# Variants of an antibody Fv against a bacterial ABM domain-containing protein

The target was a bacterial ABM domain-containing protein: MVLEVALIDILPGNEDAFAAAYAEGHKLLVGTPGCRSVRMTRGVESPSRFVLLVEWDSVEAHEQNFRASDRFTRWRELIGPHFAAPPRVEHFVDVAV

The starting Fv, numbered sequentially along each chain, was: VH: QVQLQQWGAGLLKPSETLSLTCAVYGGSLRGYFWSWIRQPPGKGLEWIGEIQHYGHTNYNPSLKSRVTMSVDTSKNQFSLKVSSVTAADTAVYFCARDAQNIFNLDVWGKGTTVTVSS VL: QSVLTQPPSASGTPGQRVSISCSGSSSLLGGNPVWWYQQLPGTAPKLLIFGNNRRPSGVPDRFSGSKSGTSASLAISGLRSEDEADYYCAALKFGKGLIVFGTGTKVTVL

This is the structural model for those sequences.
């Protein structure tokens, strides 16, 4: 299990339109095989910055089932016009205690 | 800095297959979509389609039945084929980079002139 | 069919302001951002404006964009001879993932 962290900078003034587009885009992520949870957060200090948090079964599940599919084409069409820059996307695992 | 170098046969007969290749220097195929755009002589730009390094494609519906794109990740290259060409396919063909989720065609090849003779 | 319509030509003298319109259907421009590309003679297009009015790094601030409803505009202030080029607007056709380019405007510097 891995956590996808996507850092998303939105064009100033497009934040509400982005959030509305995400409501539809959320369904594409939730419906993806290997997706365990989806959470979109908005910056308090920087309201045009968002962080998308997605739990995946594996990096392969994220890449093959979402990014390499028609789901990603639709996702990109819905939200991509609102981006100020390409999202920065990385995957993390829990640090054991 | 990313640069695109493109090549392919410039003179074709009707019914032949157009084949073009674009090589990526100073960067990777990963994390981007890769587009082909064409421009007939004295005319505007027409987007042909795009491919990502996973091999997934999205084609202009007006050309979809004749277009095939592919990637060769070992050579850091992507390619365009257009089957059954006619004089209407005479154009300058460009390859270009599109950052994922942004739709900015921010790096372009220099173009390859393709002429379909009679 | 959805088309982005531009005037075929525009002209000005050095130092003047030139504006180029781009109009289309609501399915192309009615809530979607516009892009602008500059194509100098004999060269590939270059991204000039994105997100209606944003300039990539290296694009001079004398280039500006705006959008209202189903109409967008590119303005060139302080016109220079090096601005003589073809200019294309672009938009996404939703449902298809398709980039649609405008009909193009040739700017001549007199």

All structures and binding outcomes described here were predicted by computation, and none was measured.

## Variant 1

VH glutamine 52, in CDR-H2, was mutated to phenylalanine. The glutamine had hydrogen-bonded to the backbone of target Arg67.

The variant ranked far worse than the starting design, which remained the baseline. No reliable binding pose emerged. Phenylalanine cannot supply that hydrogen bond, and its ring may have crowded the site.

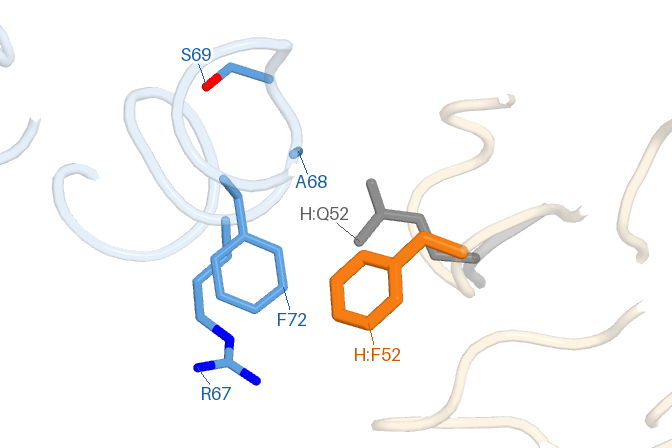
VH glutamine 52 to phenylalanine, overlaid on the baseline pose near target Arg67 and Phe72, with the old side chain gray, the new one orange and target residues blue. The close-ups each come from a single predicted structure, whose polar contacts are dashed; a bond that most other predictions lack is treated as absent in the text.

## Variant 2

VH isoleucine 102 to methionine was combined with VL arginine 54 to glutamine. The CDR-H3 isoleucine had rested on target Ala85 and Pro86, and the CDR-L2 arginine on target Leu11.

The pair was expected to enhance affinity and became the baseline. VH Met102 kept both contacts and also reached target Phe83, while VL Gln54 stayed against Leu11. A longer, unbranched side chain may have fitted the hydrophobic loop better, although neither mutation was tested alone.

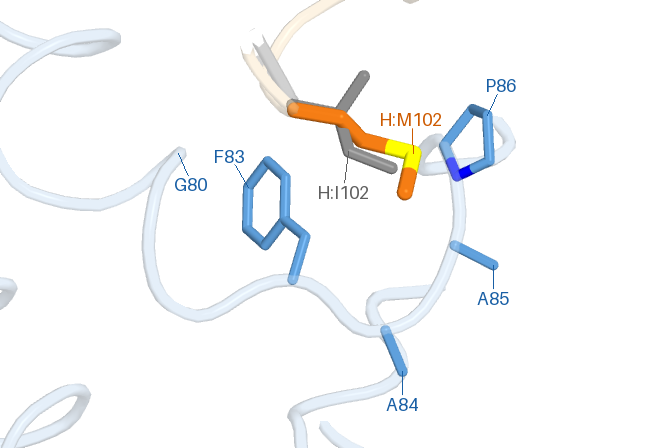
VH isoleucine 102 to methionine, beside target Phe83, Ala85 and Pro86.

## Variant 3

VH tyrosine 54 was mutated to glutamine, and VH methionine 102 to tryptophan. The CDR-H2 tyrosine had lain against target Glu63, Arg67 and Ala68, and the methionine against target Phe83, Ala85 and Pro86.

This combination ranked worse and was dropped. VH Trp102 additionally reached target Gly80 and Pro87, whereas VH Gln54 touched only Gln64 and Ala68. The pose shifted, bringing VH Gln52 onto target Ala68 and parting VH Phe103 from target Glu77. The bulky indole, the missing tyrosine ring or both could have been responsible.

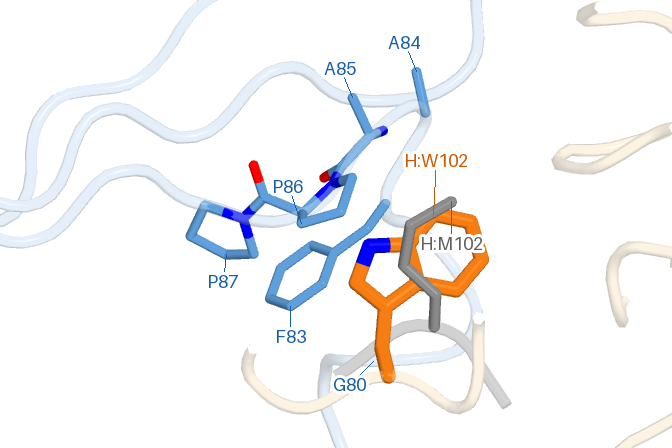
VH methionine 102 to tryptophan, with target Gly80 and Phe83 through Pro87.

## Variant 4

VH methionine 102 to tryptophan was next paired with VH tyrosine 54 to glutamate. Again, the methionine had touched target Phe83, Ala85 and Pro86, and the tyrosine target Glu63, Arg67 and Ala68.

Predicted affinity fell sharply, so the baseline stood. VH Glu54 retained only target Ala68, VH Trp102 added target Gly80 and Ala84, and VH Gln100 met target Pro86. The loss exceeded that with glutamine at position 54, perhaps because a negative charge was unwelcome near target Glu63.

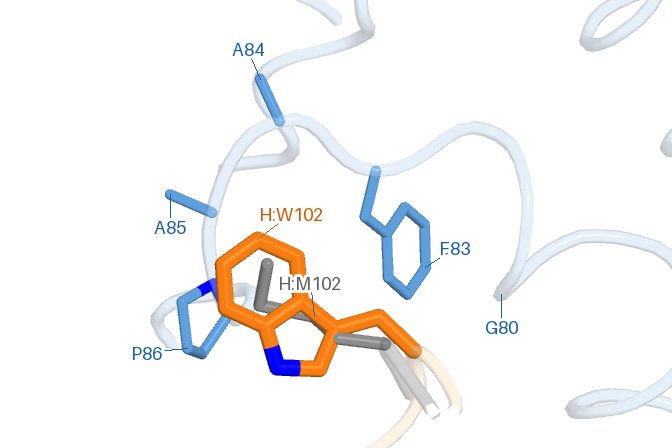
VH methionine 102 to tryptophan, with target Gly80 and Phe83 through Pro86.

## Variant 5

VH glutamine 52, the hydrogen-bond partner of the target Arg67 backbone, was mutated to tyrosine.

The mutation was predicted to be very harmful and was discarded. As with phenylalanine, the Fv could not be placed with confidence. A hydroxyl did not rescue the ring, suggesting that the site needed glutamine's slim shape or its particular bonding geometry.

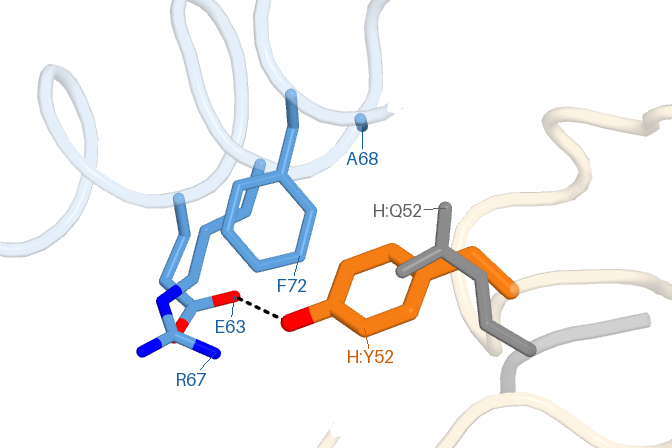
VH glutamine 52 to tyrosine, near target Glu63, Arg67, Ala68 and Phe72.

## Variant 6

VH phenylalanine 33 to tryptophan accompanied VL glycine 97 to aspartate. The CDR-H1 phenylalanine had packed against target Phe72 and Arg76, while the CDR-L3 glycine's backbone had hydrogen-bonded to target Glu77.

Together they ranked far worse, and neither was kept. VH Trp33 exchanged target Phe72 for Thr73. VL Asp97 preserved the backbone bond but placed its carboxylate close to that of Glu77. VH Asn101 also lost target Phe83. Charge repulsion and disturbed aromatic packing were both plausible causes.

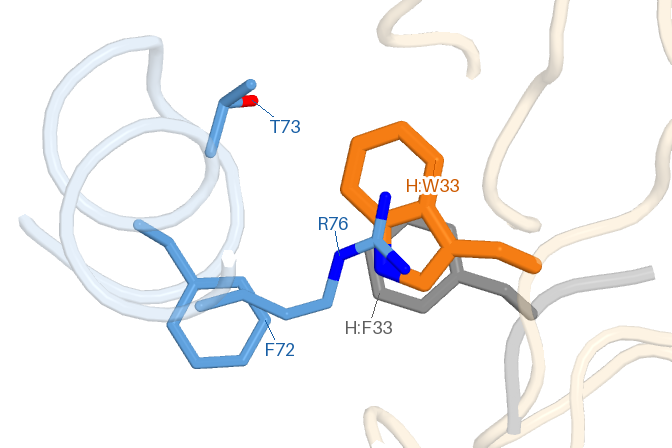
VH phenylalanine 33 to tryptophan, beside target Phe72, Thr73 and Arg76.

## Variant 7

VH methionine 102 was mutated to arginine, and VL leucine 28 to asparagine. The methionine had covered target Phe83, Ala85 and Pro86; the CDR-L1 leucine had made no consistent contact.

The variant was expected to reduce affinity greatly and was set aside. VH Arg102 hydrogen-bonded to the backbone of target Ala84 but lost Pro86, and VH Asn101 left target Phe83. Placing a charge on this nonpolar patch was probably costly. VL Asn28 likewise lacked a steady partner, though an indirect effect remained possible.

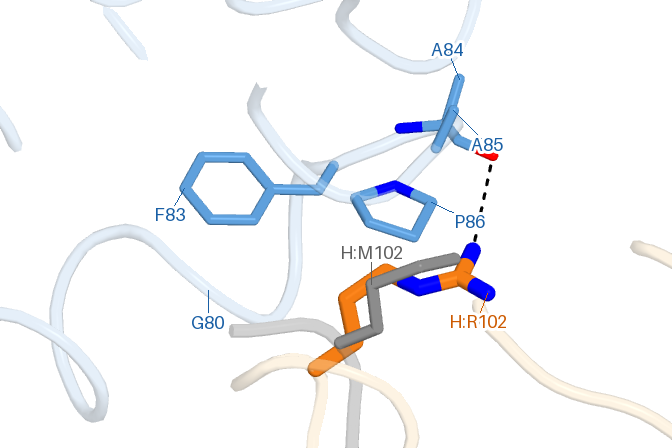
VH methionine 102 to arginine, against target Phe83 through Pro86.

## Variant 8

VL proline 33 to valine was combined with VL glycine 51 to isoleucine. The CDR-L1 proline had rested on target Pro81, and the CDR-L2 glycine had only grazed target Leu11.

The pair ranked worse, leaving the baseline unchanged. VL Val33 still touched Pro81, and VL Ile51 packed against both Leu11 and Pro81. These contacts did not explain the loss, although replacing proline and glycine can alter loop conformation.

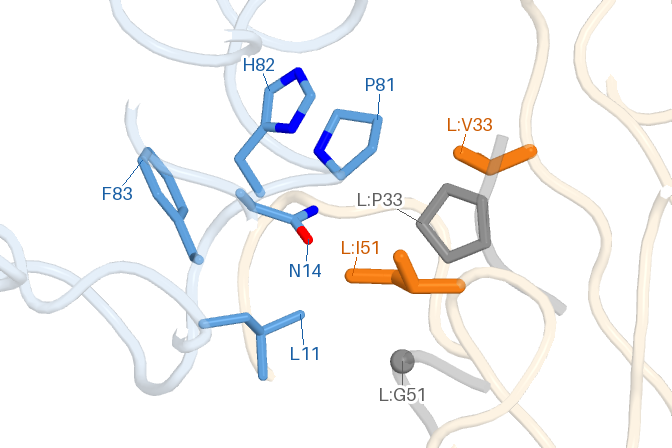
VL glycine 51 to isoleucine and proline 33 to valine, near target Leu11 and Pro81.

## Variant 9

VH tyrosine 54 was mutated to leucine, and VH asparagine 101 to threonine. The tyrosine had contacted target Glu63, Arg67 and Ala68, and the asparagine target Phe72, Phe83 and Pro87.

The mutations were predicted to be harmless but brought no gain and were not retained. VH Leu54 kept Glu63 and Ala68, VH Thr101 lay against target Phe72 and Arg76, and VH Gln100 gained target Pro86. The new packing may have balanced what was lost.

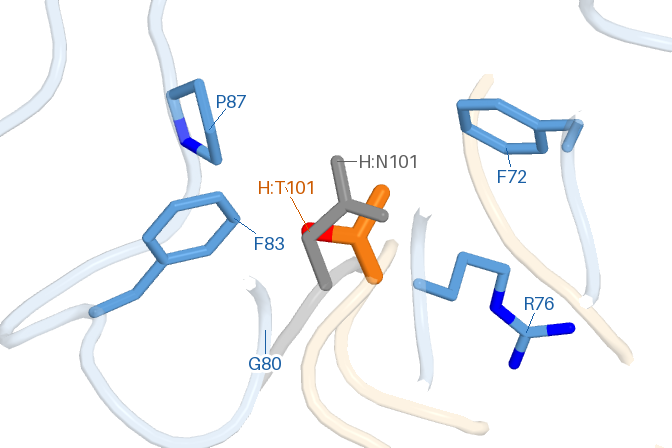
VH asparagine 101 to threonine, among target Phe72, Arg76, Phe83 and Pro87.

## Variant 10

VH glutamine 100, in CDR-H3, was mutated to glutamate. It had only brushed target Arg67, Pro86 and Pro87.

The ranking was essentially unchanged, and the baseline stayed. VH Glu100 formed a salt bridge with target Arg67. The cost of desolvating a carboxylate, or of adding one near VH Asp98, may have offset that attraction.

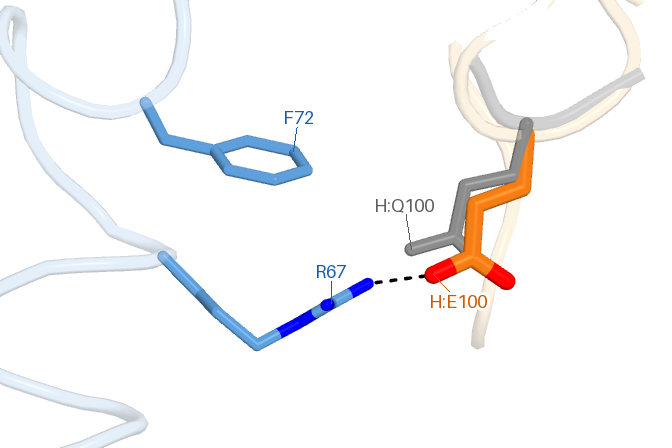
VH glutamine 100 to glutamate, with target Arg67 and Phe72.

## Variant 11

VH aspartate 98, in CDR-H3, was mutated to serine. The aspartate had formed a salt bridge with target Arg76.

This variant ranked better and became the baseline. VH Ser98 scarcely reached Arg76, but the backbone of VH Met102 now hydrogen-bonded to that arginine, and VL Phe94 met target Arg74. Since VH Glu50 also paired with Arg76, a second acid may have cost more to bury than it returned.

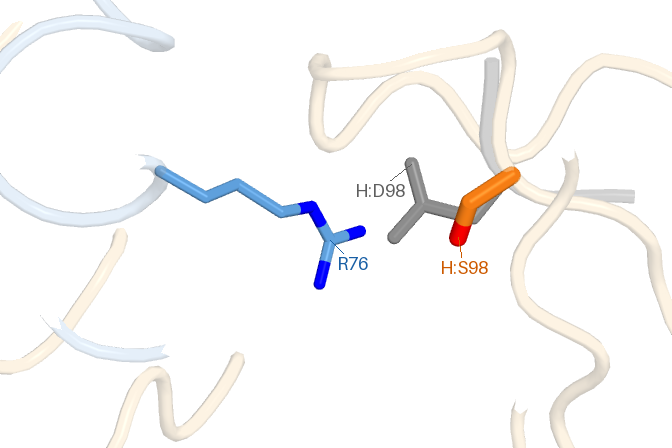
VH aspartate 98 to serine, beside target Arg76.

## Variant 12

VH glutamine 100 to glutamate was tried on the baseline carrying VH Ser98. Here the glutamine had made only glancing contact with target Pro86 and Pro87.

The mutation was predicted to be helpful and was carried forward. VH Glu100 formed a salt bridge with target Arg67, packed against Phe72 and made a backbone hydrogen bond to Arg76. VH Asn58 and Ser98 gained hydrogen bonds to target Thr73 and Arg76, respectively, and VH Ala99 met target Pro86, although VL Phe94 left target Arg74. Comparison with variant 10 suggested that removing the nearby aspartate had let the loop accommodate the new charge.

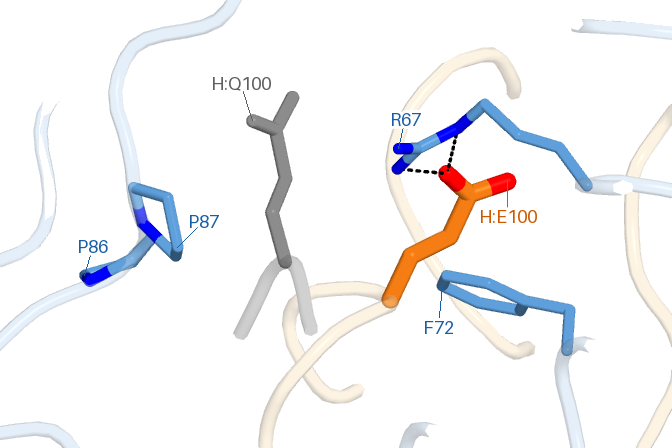
VH glutamine 100 to glutamate, among target Arg67, Phe72, Pro86 and Pro87.

## Variant 13

VH tyrosine 54 to leucine was paired with VL phenylalanine 94 to lysine. The tyrosine had packed against target Glu63, Arg67 and Ala68; the CDR-L3 phenylalanine had lightly touched target Glu77 and Pro81.

The pair was expected to reduce affinity and was dropped. VH Leu54 lost Arg67, and VL Lys94 found no stable partner. Leucine's tolerance in variant 9 cast suspicion on the lysine, but the different backgrounds prevented a firm assignment.

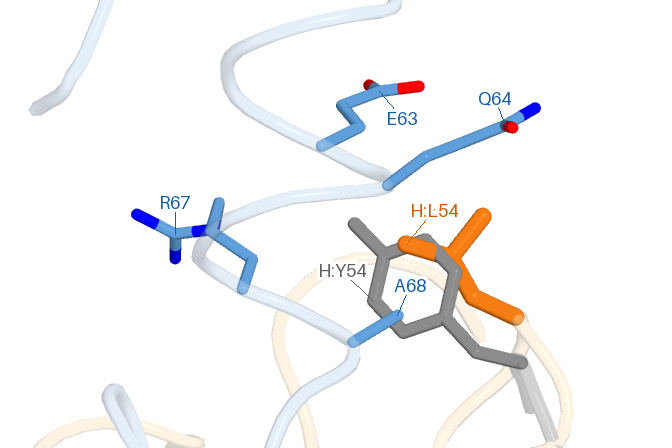
VH tyrosine 54 to leucine, near target Glu63, Gln64, Arg67 and Ala68.

## Variant 14

VL leucine 92, in CDR-L3, was mutated to glutamine. The leucine had made marginal contact with target Pro81.

The variant ranked level with the baseline and was not adopted. VL Gln92 lay against target Glu77 and hydrogen-bonded to its backbone. That bond may merely have replaced one with water.

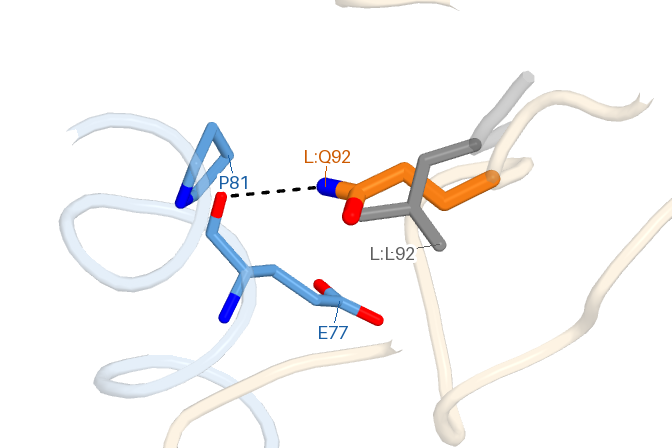
VL leucine 92 to glutamine, with target Glu77 and Pro81.

## Variant 15

VH phenylalanine 33, whose ring had rested against target Phe72 and Arg76, was mutated to leucine.

The change was predicted to be harmful, so phenylalanine stayed. VH Leu33 touched only Arg76, and the hydrogen bonds from VH Asn58 to target Thr73 and from VH Ser98 to Arg76 disappeared. The ring probably helped position these neighbors as well as covering Phe72.

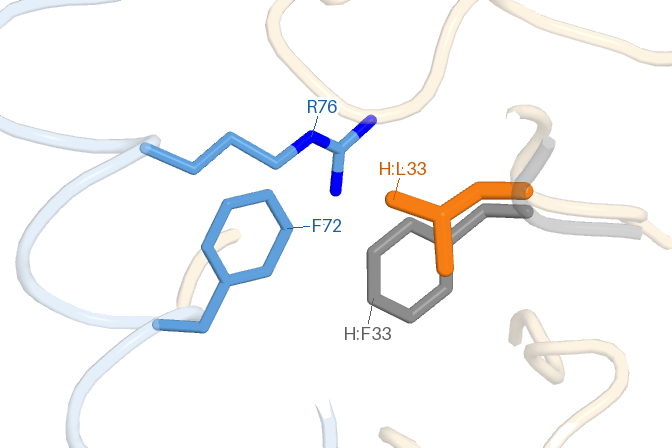
VH phenylalanine 33 to leucine, beside target Phe72 and Arg76.

## Variant 16

VL glycine 51, which had just skimmed target Leu11, was mutated to glutamine.

Predicted affinity hardly moved, and the baseline was retained. VL Gln51 packed against target Leu11 and Pro81 and hydrogen-bonded to the backbones of Pro81 and Phe83. Meanwhile, VL Lys96 lost its backbone bond to target Glu77, which may have helped cancel the gains.

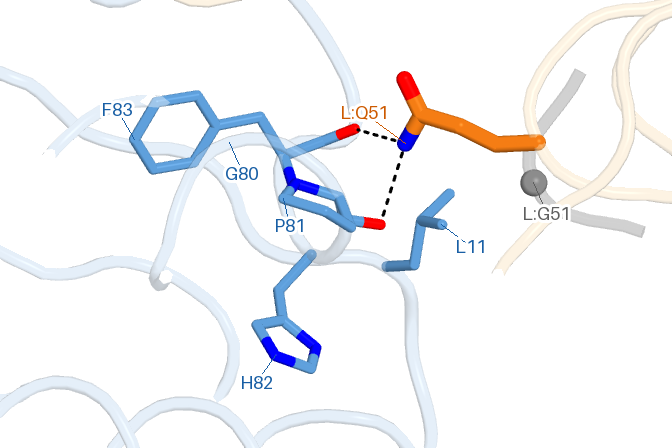
VL glycine 51 to glutamine, near target Leu11, Pro81 and Phe83.

## The final design and what the predictions favored

The best design was variant 12: VH: QVQLQQWGAGLLKPSETLSLTCAVYGGSLRGYFWSWIRQPPGKGLEWIGEIQHYGHTNYNPSLKSRVTMSVDTSKNQFSLKVSSVTAADTAVYFCARSAENMFNLDVWGKGTTVTVSS VL: QSVLTQPPSASGTPGQRVSISCSGSSSLLGGNPVWWYQQLPGTAPKLLIFGNNQRPSGVPDRFSGSKSGTSASLAISGLRSEDEADYYCAALKFGKGLIVFGTGTKVTVL

It carried VH aspartate 98 to serine, glutamine 100 to glutamate and isoleucine 102 to methionine, together with VL arginine 54 to glutamine. It ranked far better than the start, and its interface was predicted with confidence.

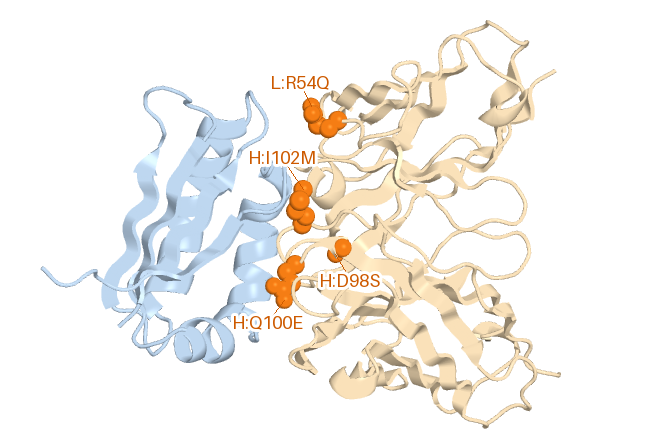
The final complex, with the target pale blue, the Fv pale orange and side chains that differ from the start as orange spheres.

Around target Arg67, Phe72 and Arg76, the predictions favored phenylalanine at VH 33, a slim hydrogen-bonding glutamine at VH 52, and well-placed acids. VH Glu50 paired with Arg76 and VH Glu100 with Arg67, the latter helping only once VH 98 was a small, neutral serine. Tyrosine suited VH 54, with leucine tolerated in one pairing.

The target's Phe83 to Pro86 loop appeared to prefer a flexible, nonpolar methionine at VH 102, although that position was never varied alone. The backbone of VL 95 to 97 held target Glu77, while VL Pro33 and Gln54 covered target Pro81 and Leu11.

The predictions disfavored aromatic rings at VH 52 and leucine at VH 33. Paired mutations argued less directly against tryptophan at VH 33, tryptophan or arginine at VH 102, and acids near target Glu63 or Glu77. Extra contacts from VL 51 or 92 brought no predicted benefit.